# Shaping a nanobody against a bacterial EVE domain

The target is a bacterial EVE domain-containing protein, and the binder is a 117-residue nanobody.

Target sequence: MNYWLFKSEPDAWSWDQQKAKGAVGEEWDGIRNYQARNNMRKMQLGDQGFFYHSNKGLEIVGIVEVCALSHPDSTTDDERWDCVDIKAVKDMPIPVTLKQVKNTPELAEMALVKSMRLSVQPVTEKEWKLVCKMGGL

Starting nanobody: QLQLVESGGGLVQAGGSLRLSCTASGSTYYMGWFRQGPGKEREFVAYINTDSGKTYYADSVKGRFTISRDNAKNTLYLQMNSLKSEDTAVYYCAAKTSPEPGSPRVWGKGTRVTVSS

The two are predicted to dock like this:
């Protein structure tokens, strides 16, 4: 089981919109970064992730699950780019802010802190458990 | 809004062929097929860009399945040859109406394909 973090601007694609897609989920399309694309290619069905609101939110608001493996991104003919499908699993009972993460020494090496521009990131199991505990899970 | 109606599913013997159809009620930018086998998540089968005609296939179906489109009829096809028991699934038509990232997919209700050995 691998753990991930997905960044979305809430004005473009919100947690509420993701939840509305239910069990079918939706393509995580539009990724144009090689590192993020490579991360998506490593994902397995059932891998879990944090849904993070960037820009105006700056907080982890929910848990998602990978429900379709990497496949061609339907927003471009460029074969370099992939997407996965993700579906909403549950709310984070207490959203976990970027500020809280930065103020937590055990999370100092988390990609959310170290790789601010990377929109699809790996999360270690230790980081996953701590962030979930911080969010009331 | 956009509606997708699949047809052509059925029971077929291994090694056989079947053609699925999907009629769209309006303009599309990308169309494709996903499938969901018993106890599994949906998996990508094939995509076609409805403007450029460029096609993409999952590795598991390359050389056996062909996606195509009749633009005049707004109809997507999936020609499935050399069918295997592993191809047994509900096949879903999917489409996007825009190239904009974040544009949601529209799904059909699915058509069942059963491949008997």

The site consists mainly of two acidic target loops, one carrying E26, E27 and D29, the other running from H71 to E79. Numbering is sequential along each chain and follows no antibody scheme. All structures and binding outcomes here are computed, not measured. Each variant is made from and compared with the current lead, initially the starting nanobody.

## 1. D51→N, K54→N and P101→R

In the binder's CDR2 loop, D51 has no stable partner, while K54 forms a salt bridge with target E79 and a hydrogen bond to the backbone of target D77. In CDR3, P101 rests on target G30.

Predicted binding is greatly reduced, and no reliable complex emerges. Losing either the lysine's charge or the proline's rigidity could be responsible.

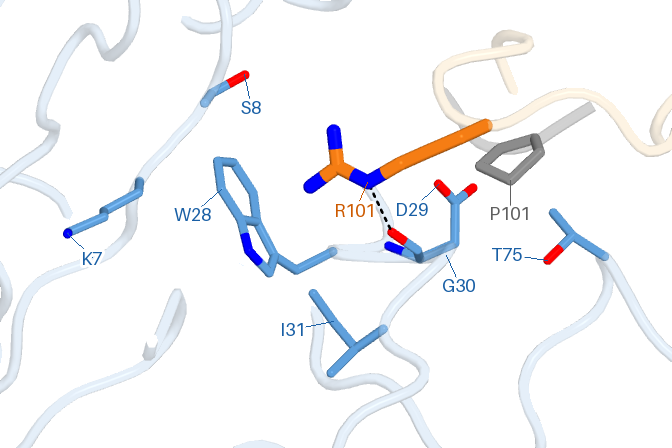
P101→R is shown near target D29, G30 and T75, with the old side chain gray, the new one orange and target residues blue. In every panel, a dashed line is a polar contact in that particular model; a bond that most other predictions lack is treated as absent in the text.

## 2. K54→Y, P99→G and P104→A

Tyrosine replaces the lysine that meets target D77 and E79. Two CDR3 prolines also change: P99 grazes target T75, and P104 grazes target K21 and E26.

The modelled interaction gets much weaker, leaving the binder's placement uncertain. Prolines restrict the backbone, so removing two may loosen CDR3, although the lost salt bridge could also matter.

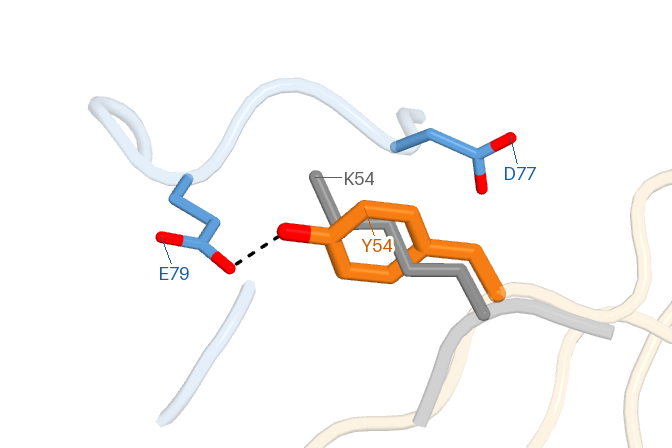
K54→Y is shown beside target D77 and E79.

## 3. K96→Y

At the base of CDR3, K96 forms salt bridges with target E27 and D29 and a hydrogen bond with target S74, linking both loops.

This mutation is computed to be strongly unfavorable, with no dependable bound structure. A neutral ring probably cannot replace a positive charge between two carboxylates.

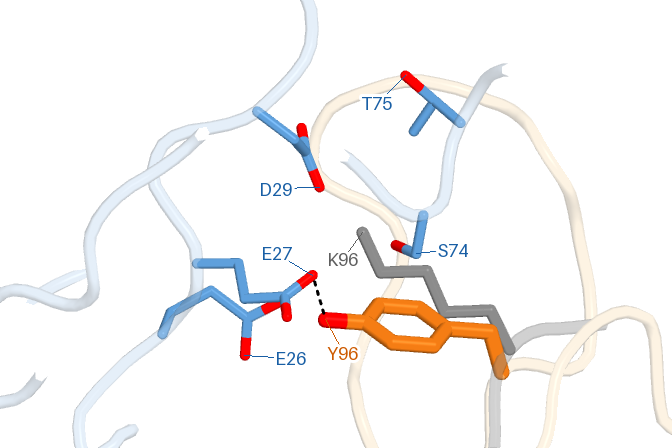
K96→Y is shown among target E27, D29 and S74.

## 4. K54→N, P99→L and S103→E

Binder K54 engages target D77 and E79, whereas P99 only brushes target T75, and S103 lies just within reach of target E26 and D29.

Computed binding goes down sharply, and the new contacts cannot be assigned. Removing a positive charge and adding a negative one plausibly suits this acidic site poorly, but no mutation is isolated.

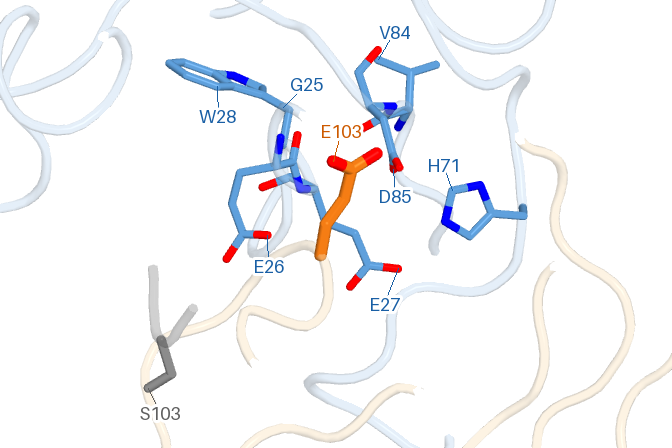
S103→E is shown near target E26, E27 and D85, with the variant overlaid on the current lead's pose.

## 5. G102→K

In CDR3, G102 uses its backbone to hydrogen-bond with target D29. Lysine adds a long, positive side chain.

The mutation is predicted to be very harmful in this background, and the binder finds no convincing position. The contacts do not explain why.

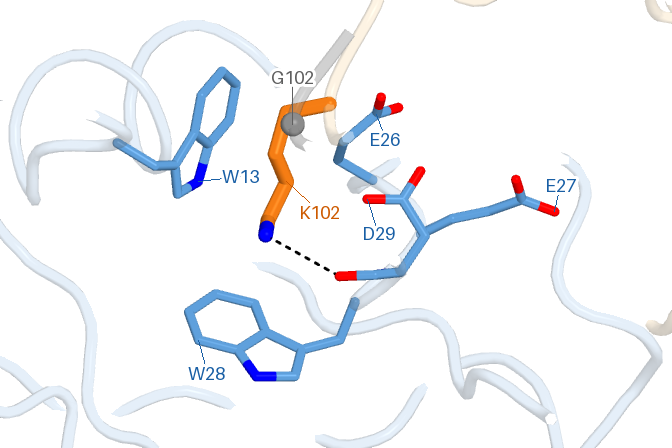
G102→K is shown near target W13, W28 and D29.

## 6. Y56→W, E100→R and G102→K

At the end of CDR2, Y56 lies against target P72 and D77 and hydrogen-bonds to the latter's backbone. Binder E100 skims target T75, and G102 bonds through its backbone to target D29.

Predicted binding is greatly improved, and this variant becomes the current lead. W56 keeps the packing but loses the hydrogen bond, and binder Y29 leaves target T75. K102 retains its backbone bond, lies against target W13 and W28, and adds a salt bridge to target D29 and a hydrogen bond to that residue's backbone.

Lysine's hydrocarbon stem suits aromatic neighbors, and its tip suits a carboxylate. Yet G102→K alone is unfavorable, so it appears to need one or both companions. R100 gains no contacts, though reversing the charge may ease repulsion from the acidic site.

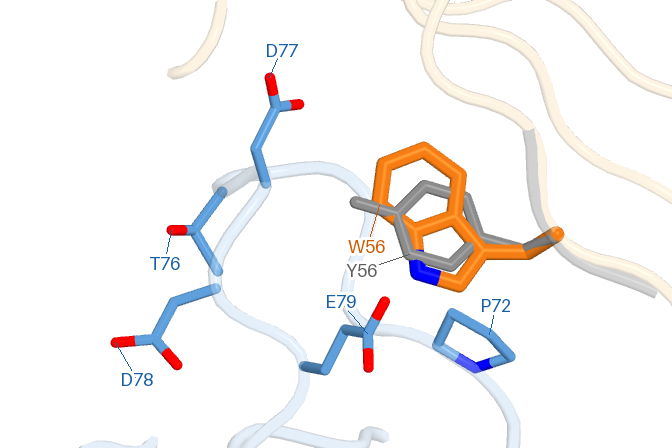
Y56→W is shown beside target P72 and D77.

## 7. Y30→G, P99→A and P101→L

In CDR1, Y30 touches target S74 and hydrogen-bonds to target D77 and the T76 backbone. Binder P99 lightly meets target T75, and P101 sits on target G30.

The modelled interaction gets far weaker, with no trustworthy docking arrangement. Adding a glycine while removing two prolines may make the binding loops too flexible.

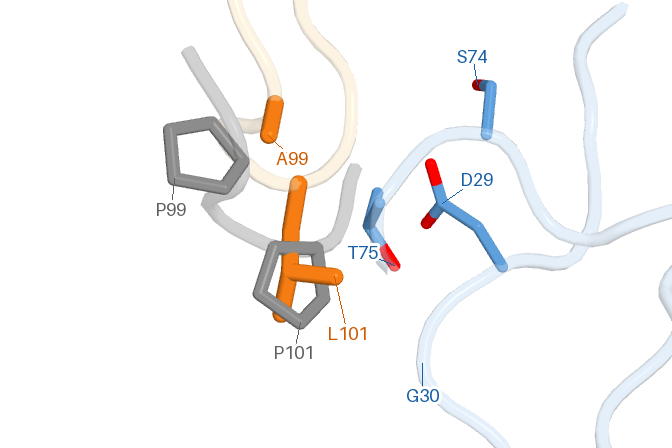
P101→L and P99→A are shown near target G30 and T75.

## 8. R105→K

Late in CDR3, R105 lies against target E27 and forms salt bridges with target E27 and D85.

Computed binding goes down steeply, and no reliable complex forms. Since lysine preserves the charge, the position probably needs arginine's longer reach or its broad guanidinium group, which can engage several carboxylates.

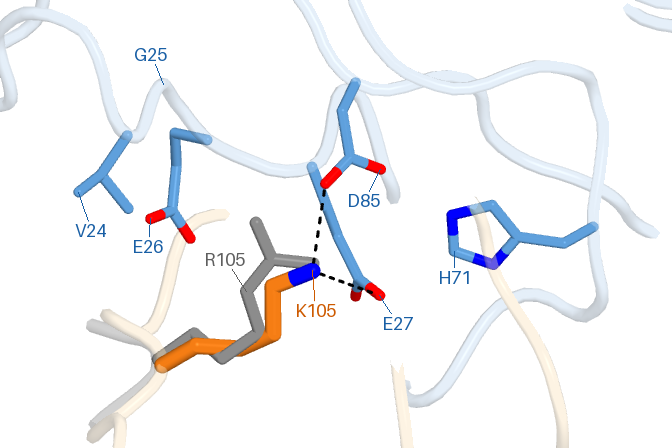
R105→K is shown among target E26, E27 and D85.

## 9. Y30→R, K96→A and R105→Y

Binder Y30 contacts target S74, T76 and D77. K96 pairs with target E27 and D29, and R105 with target E27 and D85.

The combination is computed to be highly unfavorable, and its bound geometry is unresolved. Losing both sets of salt bridges is the likely cause, consistent with variants 3 and 8. The effect of R30 cannot be separated.

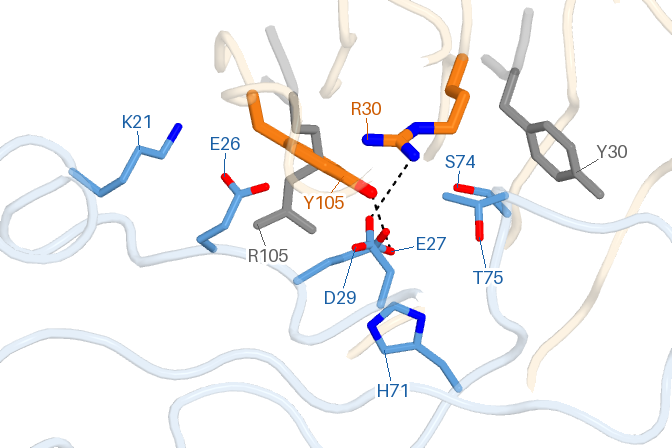
R105→Y and Y30→R are shown with target E26, E27, S74 and T75.

## 10. Y30→A

Alanine removes the ring that meets target S74 and the hydroxyl available for bonding to target T76 and D77.

Predicted binding is improved, making this the current lead. A30 only grazes target S74, while binder Y29 regains its contact with target T75. Binder N49 loses its hydrogen bond to target D77, and K54 no longer packs against target E79. The smaller residue may let CDR1 settle more comfortably, a reminder that a hydrogen bond does not always repay the cost of accommodating it.

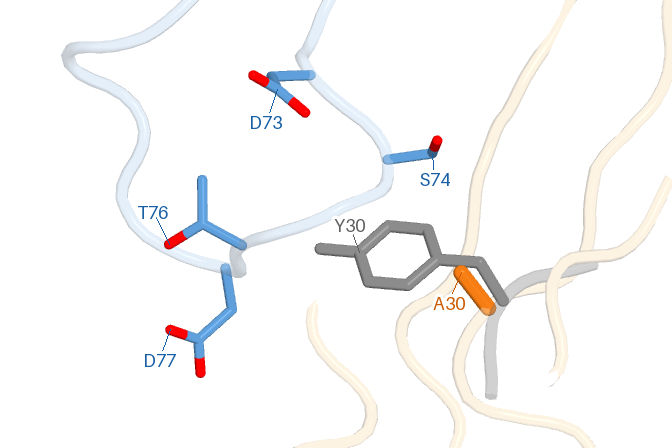
Y30→A is shown near target S74, T76 and D77.

## 11. K102→V

Binder K102 lies against target W13 and W28 and holds target D29 through hydrogen bonds and a salt bridge.

The modelled interaction gets weaker, so lysine stays. V102 keeps only the W13 contact, probably because it is short and uncharged. Binder F34 also leaves target H71. New contacts from binder N49, K54 and S103, to target D77, E79 and D29 respectively, apparently do not compensate.

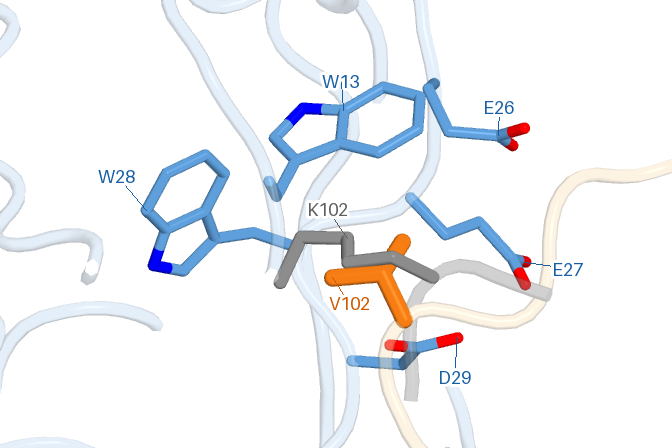
K102→V is shown beside target W13, W28 and D29.

## 12. W56→N, R100→H and P104→H

Binder W56 covers target P72 and D77. R100 has only a glancing contact with target T75, as does P104 with target K21 and E26.

Predicted binding is greatly reduced. N56 touches only target P72, H100 still skims target T75, and H104 has no lasting partner, although binder N49 regains its bond to target D77. Reduced packing at 56, lost charge at 100 and a freer backbone at 104 could each contribute.

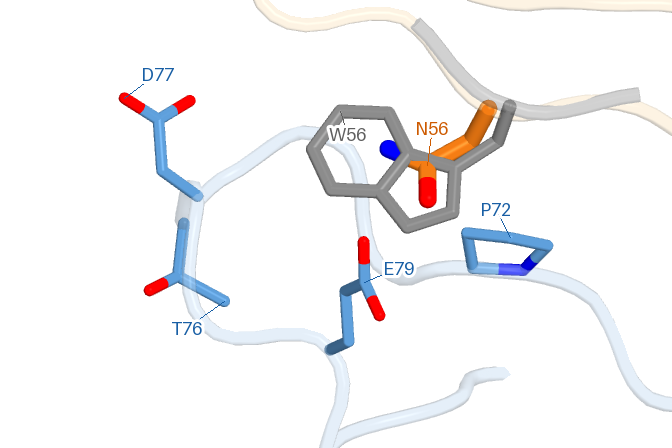
W56→N is shown near target P72 and D77.

## 13. W56→Y, K102→F and R105→Y

Binder W56, resting on target P72 and D77, reverts to tyrosine. Rings also replace K102, which meets target W13, W28 and D29, and R105, which now pairs with target E26, E27 and D85.

Together these mutations are predicted to be very harmful, leaving no credible bound model. Neutral rings cannot form salt bridges, which probably accounts for some of the loss.

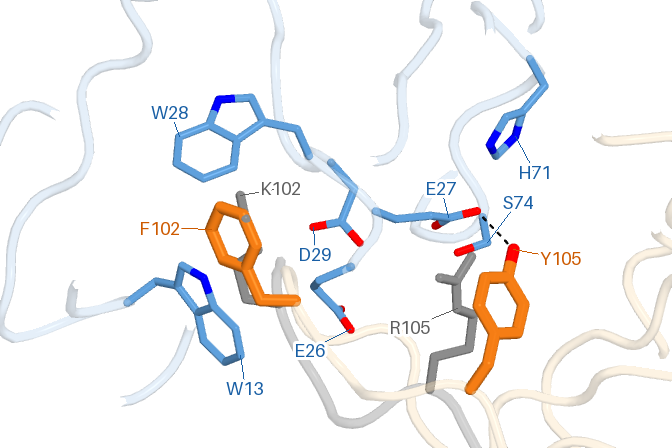
K102→F and R105→Y are shown with target W13, E27, W28 and D29.

## 14. P101→H

Histidine replaces the CDR3 proline that rests on target G30.

Computed binding goes down sharply. H101 still meets target G30, so the contacts offer no explanation. Proline may set the loop's shape, an inference that also fits variants 1 and 7.

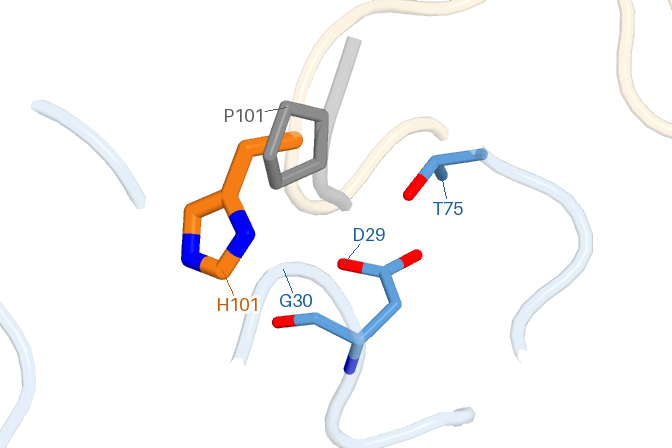
P101→H is shown near target D29, G30 and T75.

## 15. S52→N, K54→N and K102→F

In CDR2, S52 hydrogen-bonds to target D77, and K54 to its backbone. Binder K102 engages target W13, W28 and D29.

The modelled interaction gets much weaker, and the binder cannot be placed reliably. Disturbing polar contacts to both target loops at once is a plausible cause.

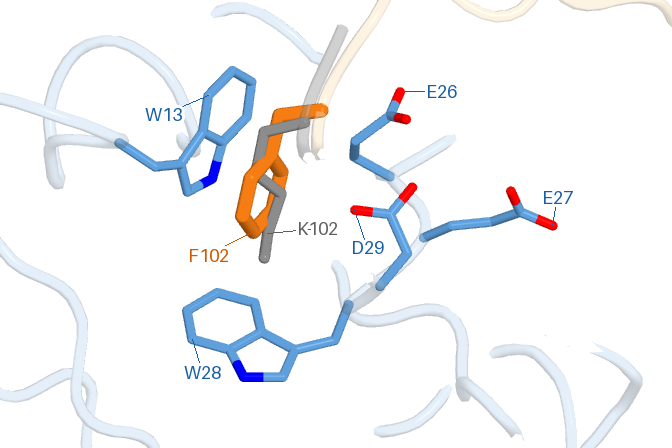
K102→F is shown beside target W13, W28 and D29.

## What this target wants from a binder

The best design is variant 10, carrying Y30→A, Y56→W, E100→R and G102→K. Its predicted binding is greatly improved over the start, and its interface is modelled with confidence.

Final nanobody: QLQLVESGGGLVQAGGSLRLSCTASGSTYAMGWFRQGPGKEREFVAYINTDSGKTWYADSVKGRFTISRDNAKNTLYLQMNSLKSEDTAVYYCAAKTSPRPKSPRVWGKGTRVTVSS

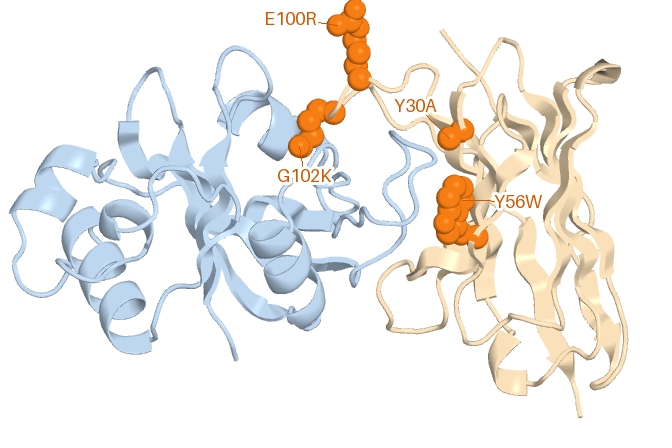
The final complex is shown with the target pale blue, the binder pale orange and the mutated side chains as orange spheres.

The predictions favor well-placed positive charges in CDR3: lysine at 96 for target E27 and D29, and arginine at 105 for target E26, E27 and D85. Lysine at 102 suits target W13, W28 and D29, but is favored here only alongside W56 and R100. Proline is preferred at 101.

Against the other target loop, the favored design uses aromatic residues: binder F34, F44, Y47 and W56 around target H71 and P72, and Y29 on target T75. Polar S52 and K54 hydrogen-bond to target D77. None of these binder residues is tested alone, whereas position 30 is, and it favors small alanine over tyrosine.

The predictions argue against neutralizing the CDR3 salt bridges, exchanging R105 for lysine or replacing P101. More tentatively, since the evidence comes from combined mutations, they disfavor replacing K54, removing the other CDR3 prolines or adding negative charge beside this acidic site.